Researcher: The target is a GP-PDE domain-containing protein: MEEPDWEHRPEDREATSVLTLERLLGLVSDAGRRVELAIETKHPTRWAGQVEERLLLLLQRFGLGAPATAEDSPVRVMSFSARSLHRVRAASPTLPTVHLAQFVTPRLRDGRLPAGVRIAGPSIRIVRSHPAYIERLKQADHQVHVWTVNEPEDVDLCVRLGVDAVITNRPRAVLDQLGR

The starting minibinder is: MSSYEAELAVLLSEDIYVESAEITEPNGKRPILVKIKPPEELSEEEKKELITEEEFKEILKEFLKE

Structure prediction before any mutation:
């Protein structure tokens, strides 16, 4: 039998409270097992590296900012901005990074990634329109993570091209299609 | 694209907000994709478009089942 709490304090958090990255990392830290995160920094921005600095400080606070190896890291950082990824890699060389791309550029078509980045994150539009680019990335031994893959035809295309991961709004449907 | 003044105000807040989170399926690992916004002062309308703590807890609960 619990005694009533006569000094009741209302919940400090509403059912719709806004989520900060610090709070998200706290929840993940308290989960009791490994939770993998792919964190995207939004760009362009005028804050010349301040987002990256704050991100890395938060990661370090939770023991995630300097993994022993890239494979050991439950966190990877993604960005459309090569400069953002350069800042992250300069501060934490082992933290995995992903270069996101929405549109094809001449440099992108060559299969080149920013220095030290080993994961390409092309949009599904790029994959449909430029499958040879995906083949070049795989020939260069880069990983390819495609976003956002929701349609069954696009899942099949990614499988045929040897894509390493798909980012999807429909994970159950994709898993069913892949027999997993 | 936000105005320059709005972006400066966000820097002063120092909060990094989570825009959205979702489970992914890369290579049999299932990371949670987290999109973050630069620190900025958000209107009440803009806050309604962000993922809530309660929504993220449901995503995390689903992730942990598997």
């Amino acid at each position: 039998m619990e005694e009533p709490d006569w000094e009741h304090r209302p919940e400090d958090r509403e059912a719709t409270s806004v989520l900060t990255l610090e709070r998200l990392l706290g929840l993940v830290s308290d989960a009791g097992r490994r939770v993998e995160l792919a964190i995207e920094t939004k760009h362009p921005t005028r804050w010349a590296g301040q987002v990256e600095e704050r991100l890395l400080l938060l990661l370090q606070r939770f023991g995630l900012g300097a993994p022993a190896t890239a494979e050991d890291s439950p966190v990877r950082v993604m960005s459309f901005s090569a400069r953002s990824l350069h800042r992250v890699r300069a501060a934490s060389p082992t933290l995995p990074t992903v270069h996101l791309a929405q549109f094809v550029t001449p440099r992108l078509r060559d299969g080149r990634l920013p220095a030290g980045v080993r994961i390409a994150g092309p949009s599904i539009r790029i994959v449909r329109s430029h499958p040879a680019y995906i083949e070049r990335l795989k020939q260069a031994d880069h990983q390819v993570h495609v976003w956002t893959v929701n349609e069954p035809e696009d899942v099949d295309l990614c499988v045929r091209l040897g894509v390493d991961a798909v980012i999807t709004n429909r994970p159950r449907a994709v898993l069913d299609q892949l027999g997993r | 694209m936000s105005s320059y003044e709005a972006e400066l105000a966000v820097l002063l807040s120092e909060d990094i907000y989570v825009e959205s989170a979702e489970i992914t399926e890369p290579n049999g690992k299932r990371p949670i994709l987290v999109k973050i916004k630069p620190p900025e002062e958000l209107s009440e309308e803009e806050k309604k478009e962000l993922i809530t703590e309660e929504e993220f807890k449901e995503i995390l609960k689903e992730f942990l089942k598997e």

Modeller: All structures and effects here are computed predictions, with no binding measurements behind them.

Researcher: What does p.Val10Ala + p.Leu64Pro do to the binder? Val10 has no steady contact, while Leu64 rests on target Ala31 and Arg33.

Modeller: The pair is predicted to be tolerated, and the start remains our reference, the best design so far. Neither new residue holds a contact, so those of Leu64 seem dispensable.

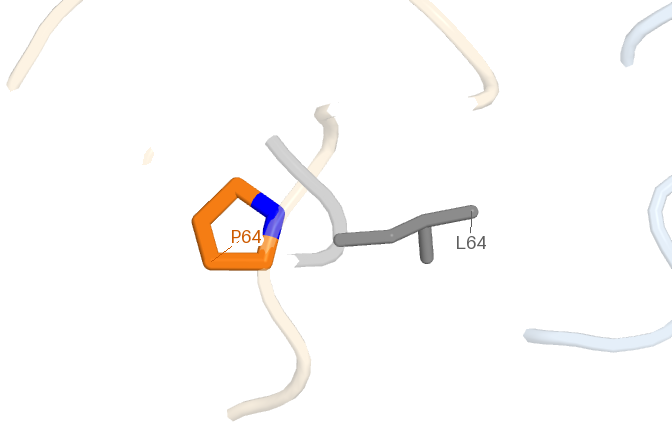
In this overlay of the old binder on the new pose, p.Leu64Pro appears gray before and orange after, with no target residue (blue elsewhere) near enough to draw. Only one of the repeated predictions is pictured each time, with dashes for its possible hydrogen bonds; some don't hold up in repeat predictions, and the text doesn't count them.

Researcher: And p.Pro26Ile + p.Pro31Ala? Pro26 touches target Ala165, and Pro31 meets target Glu36 and Leu37.

Modeller: This design ranks higher and becomes the reference. Ile26 keeps target Ala165, and binder Ala31 keeps target Glu36. Both sit in strands, which proline suits poorly because it lacks a backbone NH, so either replacement could help.

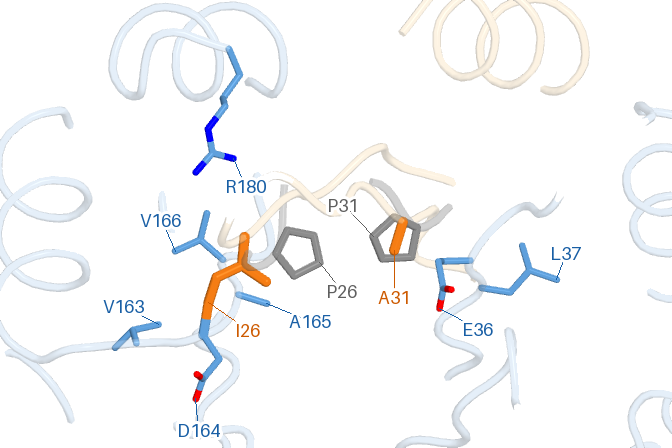
Mutations p.Pro26Ile + p.Pro31Ala near target Glu36, Leu37 and Ala165.

Researcher: What about p.Ile26Pro + p.Leu33Ile, where the old side chains touch target Ala165 and Ala38, respectively?

Modeller: It is inferior by the score and is dropped. Pro26 retains that contact, while Ile33 shifts to target Met78 and Ile167. Restoring a strand proline may be the cost, though Ile33 could contribute.

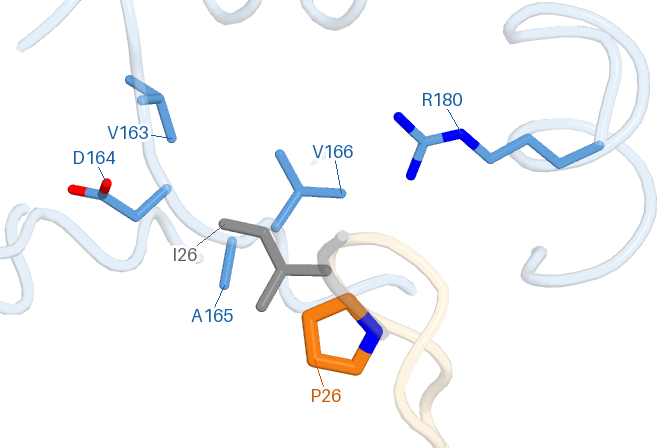
Mutation p.Ile26Pro beside target Ala165 and Val166.

Researcher: How does p.Thr24Ile + p.Pro38Ile fare? Strand residue Thr24 touches target Ile167 and hydrogen-bonds to the Val166 backbone; loop residue Pro38 meets target Thr45, Trp47 and Val51.

Modeller: It is predicted to improve binding, and both mutations carry forward. Ile24 lies against target Ile167, and Ile38 against target Trp47, Val51 and Arg54. Binder Glu40 also gains a salt bridge to that arginine. Larger hydrophobic side chains plausibly suit these patches, but neither mutation is tested alone.

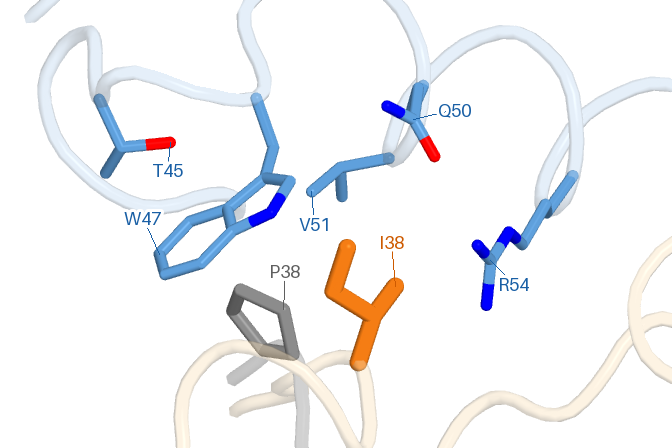
Mutation p.Pro38Ile among target Trp47, Val51 and Arg54.

Researcher: Take p.Ile32Met + p.Val34Tyr. The old residues pair with the target backbone at Glu36, Ala38 and Glu40, and touch its Val35 and Leu24.

Modeller: That ranks far lower, so the reference stands. The binder cannot be placed reliably, leaving no contacts to interpret. Tyrosine may be too bulky here, and both mutations remove branched side chains that favor strands.

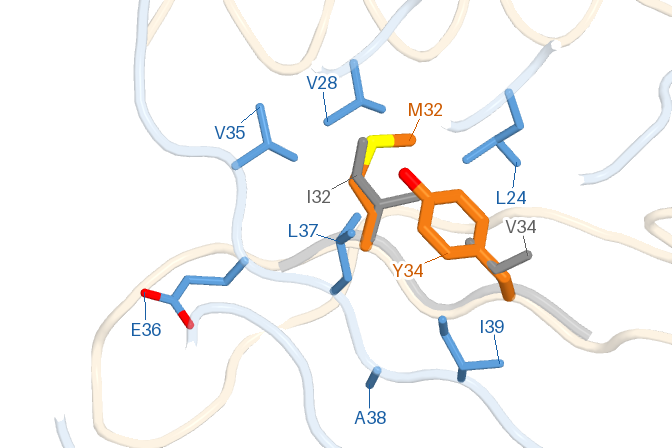
Mutations p.Ile32Met + p.Val34Tyr with target Leu24, Val35 and Ala38.

Researcher: And p.Ile38Asn + p.Leu64Ala? Ile38 occupies the target's Trp47 patch, and Leu64 contacts target Ala31 and Arg33.

Modeller: The design ranks about level, and neither mutation is kept. Asn38 touches target Thr45 and Val51 and hydrogen-bonds to the Lys42 backbone; Ala64 only grazes target Arg33. The new bond may offset lost packing.

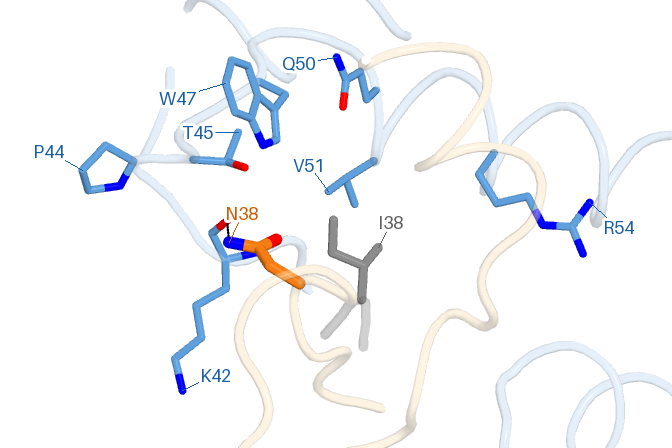
Mutation p.Ile38Asn near target Lys42, Thr45 and Val51.

Researcher: What of p.Arg30Gln + p.Glu44Met? Arg30 just brushes target Glu36, and helical Glu44 has no lasting target partner.

Modeller: They are predicted to be tolerated, leaving the reference unchanged. The replacements engage the target just as little, which probably explains it.

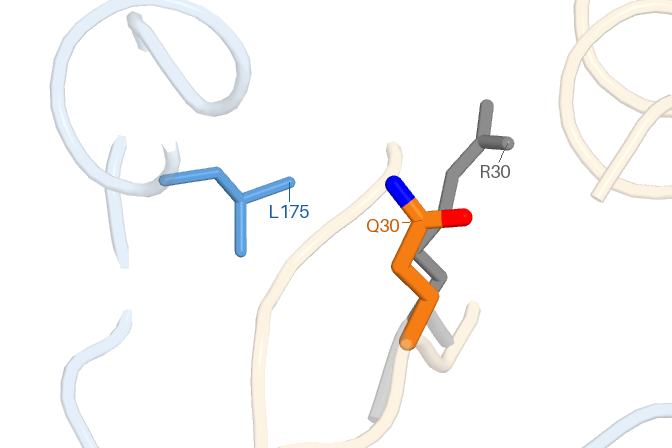
Mutation p.Arg30Gln with target Leu175.

Researcher: Consider p.Ala31Lys + p.Ile51Tyr. Binder Ala31 touches target Glu36, while loop residue Ile51 skims target Ser17 and Leu19.

Modeller: This is predicted to impair binding severely and is set aside. Yet Lys31 forms a salt bridge with target Glu36, and Tyr51 bonds backbone to backbone with target Leu19. The contacts leave the drop unexplained, although Lys31 also meets the target's positive Arg76.

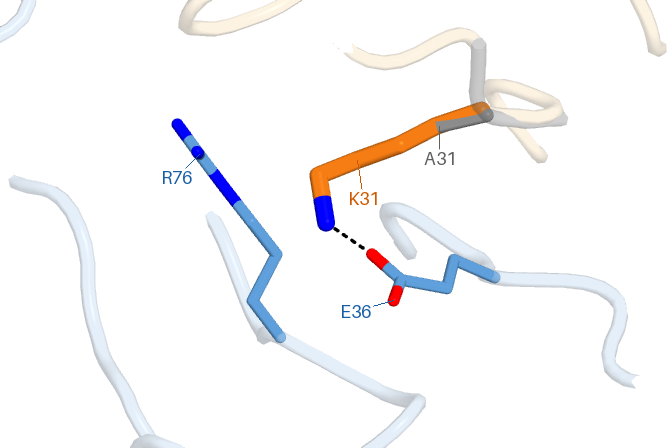
Mutation p.Ala31Lys beside target Glu36 and Arg76.

Researcher: How about p.Lys35His + p.Leu50Lys? Lys35 lies against target Glu40, and Leu50 hardly reaches target Val18.

Modeller: By the score it is far inferior, and the reference holds. His35 hydrogen-bonds to target Glu40 and touches Lys42; Lys50 stays marginal. Losing a positive charge beside the glutamate could hurt, as could charging a loop position that may support the binder's fold.

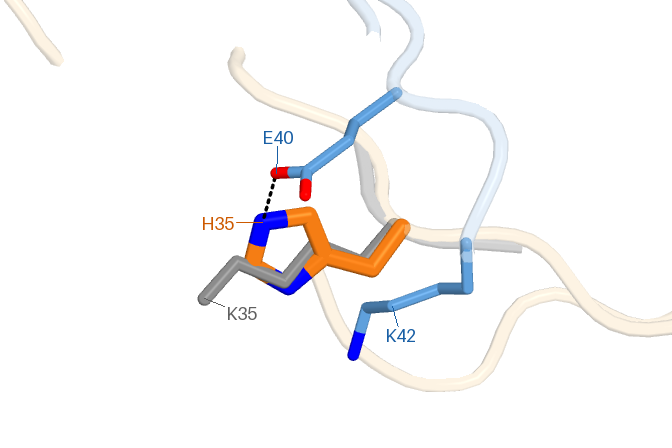
Mutation p.Lys35His facing target Glu40 and Lys42.

Researcher: And p.Asn27Gln + p.Leu33Asp? Loop residue Asn27 grazes target Asp164 and Ala165, and Leu33 covers target Ala38.

Modeller: The pair is predicted to be damaging and is discarded. Gln27 gains a hydrogen bond to target Gln143, but Asp33 sits near target Glu40. Trading hydrophobic contact for charge repulsion is a likely cause.

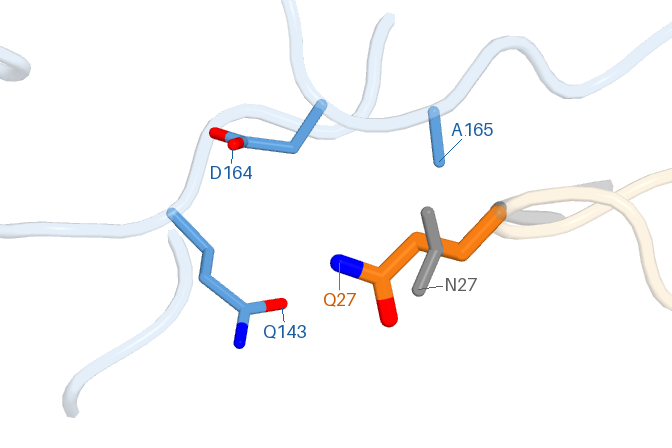
Mutation p.Asn27Gln near target Gln143, Asp164 and Ala165.

Researcher: What happens with p.Asn27Phe + p.Val34Gly? Asn27 is again lightly engaged, and the Val34 side chain meets target Leu24.

Modeller: It ranks far lower and is not kept. Phe27 spreads over a target patch including Val163, Leu178 and Arg180. Gly34 preserves the backbone bonds but loses the leucine contact. Alongside the Tyr34 design, this suggests a need for a valine-sized side chain, though both carry a second mutation.

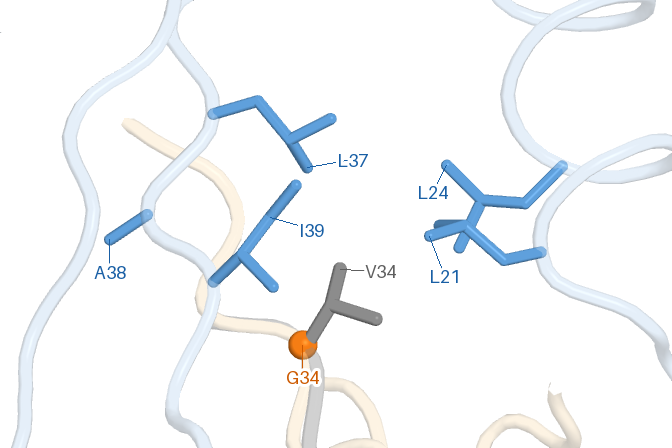
Mutation p.Val34Gly among target Leu24, Ala38 and Ile39.

Researcher: Take p.Asp15Gly + p.Glu53Leu. Asp15 makes a backbone hydrogen bond to target Arg54. Helical Glu53 bonds to the target's Ser17 backbone, touches its Leu19 and forms a salt bridge with its Arg23.

Modeller: This design is superior by the score and becomes the reference. Gly15 keeps its bond, while Leu53 retains only target Leu19. Those contacts do not readily explain the gain; leucine may suit its hydrophobic neighbor, or glycine may ease the turn out of the first helix.

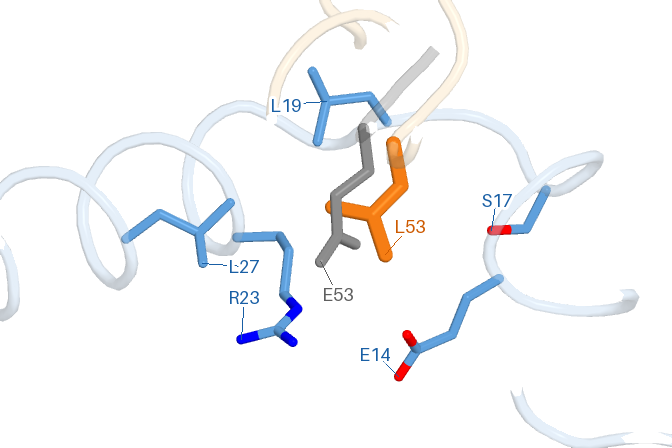
Mutation p.Glu53Leu near target Ser17, Leu19 and Arg23.

Researcher: And p.Glu25Leu + p.Glu66Arg? Glu25 rests on target Pro171 and Leu175, and terminal Glu66 brushes target Arg33.

Modeller: The ranking hardly moves, so the reference stays. Leu25 adds target Thr168 and Val174, while Arg66 brings like charge near target Arg33. These effects may cancel, or both may be minor.

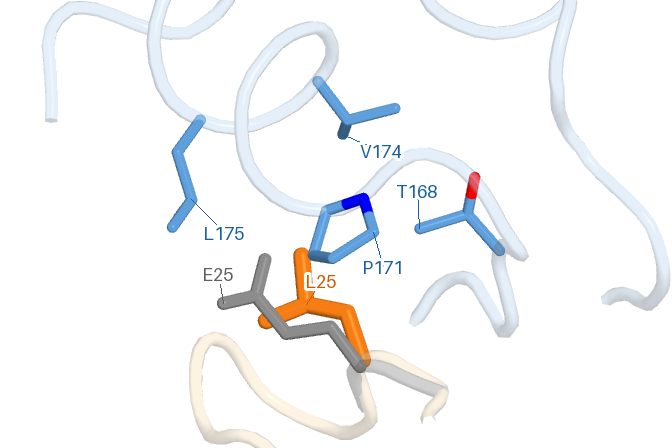
Mutation p.Glu25Leu with target Pro171, Val174 and Leu175.

Researcher: What about p.Lys35Gln + p.Leu50Glu? Lys35 touches target Glu40, and Leu50 now has no steady contact.

Modeller: It is predicted to be strongly damaging and is dropped. Gln35 hydrogen-bonds to target Glu40, and Glu50 remains unengaged. Again the lysine is lost as position 50 gains a charge, so the two possible causes stay entangled.

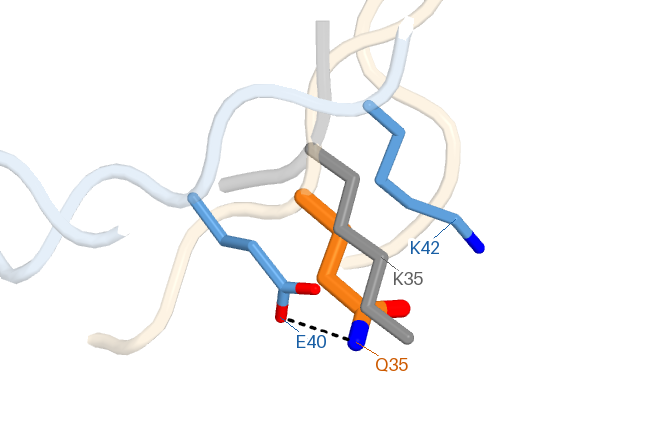
Mutation p.Lys35Gln beside target Glu40 and Lys42.

Researcher: How does p.Ile16Leu + p.Ile36Val compare? Both isoleucines contact target Leu21 and Leu55, among others, and bond to the target backbone.

Modeller: It is equivalent by the score and is not adopted. Leu16 adds target Val51, Val36 loses target Leu55, and the backbone bonds persist. This patch seems to accept similar aliphatic shapes.

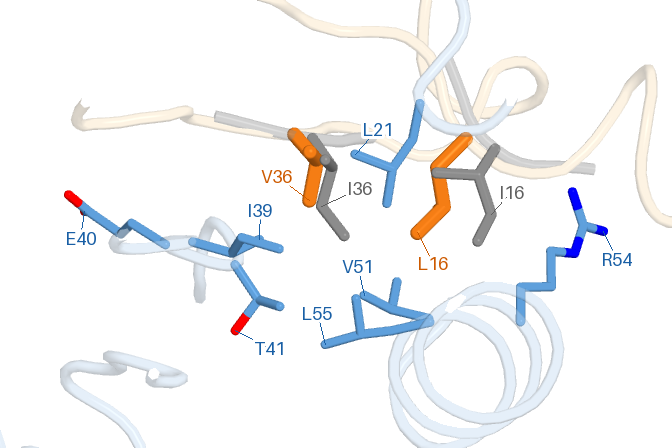
Mutations p.Ile16Leu + p.Ile36Val around target Leu21, Val51 and Leu55.

Researcher: Which design is best overall?

Modeller: The one carrying p.Asp15Gly + p.Thr24Ile + p.Pro26Ile + p.Pro31Ala + p.Pro38Ile + p.Glu53Leu, which ranks far higher than the start and has a confidently predicted interface: MSSYEAELAVLLSEGIYVESAEIIEINGKRAILVKIKIPEELSEEEKKELITLEEFKEILKEFLKE

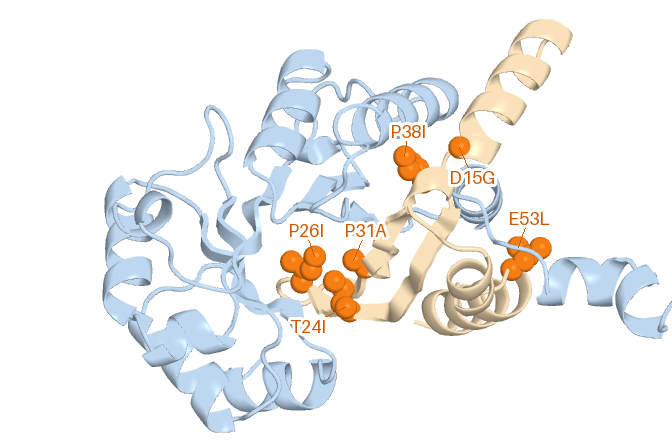
The final complex, with the target pale blue, the binder pale orange and side chains differing from the start as orange spheres.

Researcher: What does this target want from a binder?

Modeller: The predictions favor a binder strand whose Ile32, Val34 and Ile36 pair with the target backbone from Glu36 to Glu40, with medium-sized aliphatic side chains. Binder Ile16 and Val18 add backbone bonds and hydrophobic contact around target Leu21, while binder Phe56 and Leu60 cover target Leu27. The preferred combinations place hydrophobic residues at binder positions 24, 26, 38 and 53, though Asn38 is tolerated, and small ones at 15 and 31.

With the caution that mutations come in pairs, the predictions also favor keeping binder Leu33, Lys35, Leu50 and Ile51, and avoiding proline at 26 and 31, lysine at 31, aspartate at 33, and glycine or tyrosine at 34.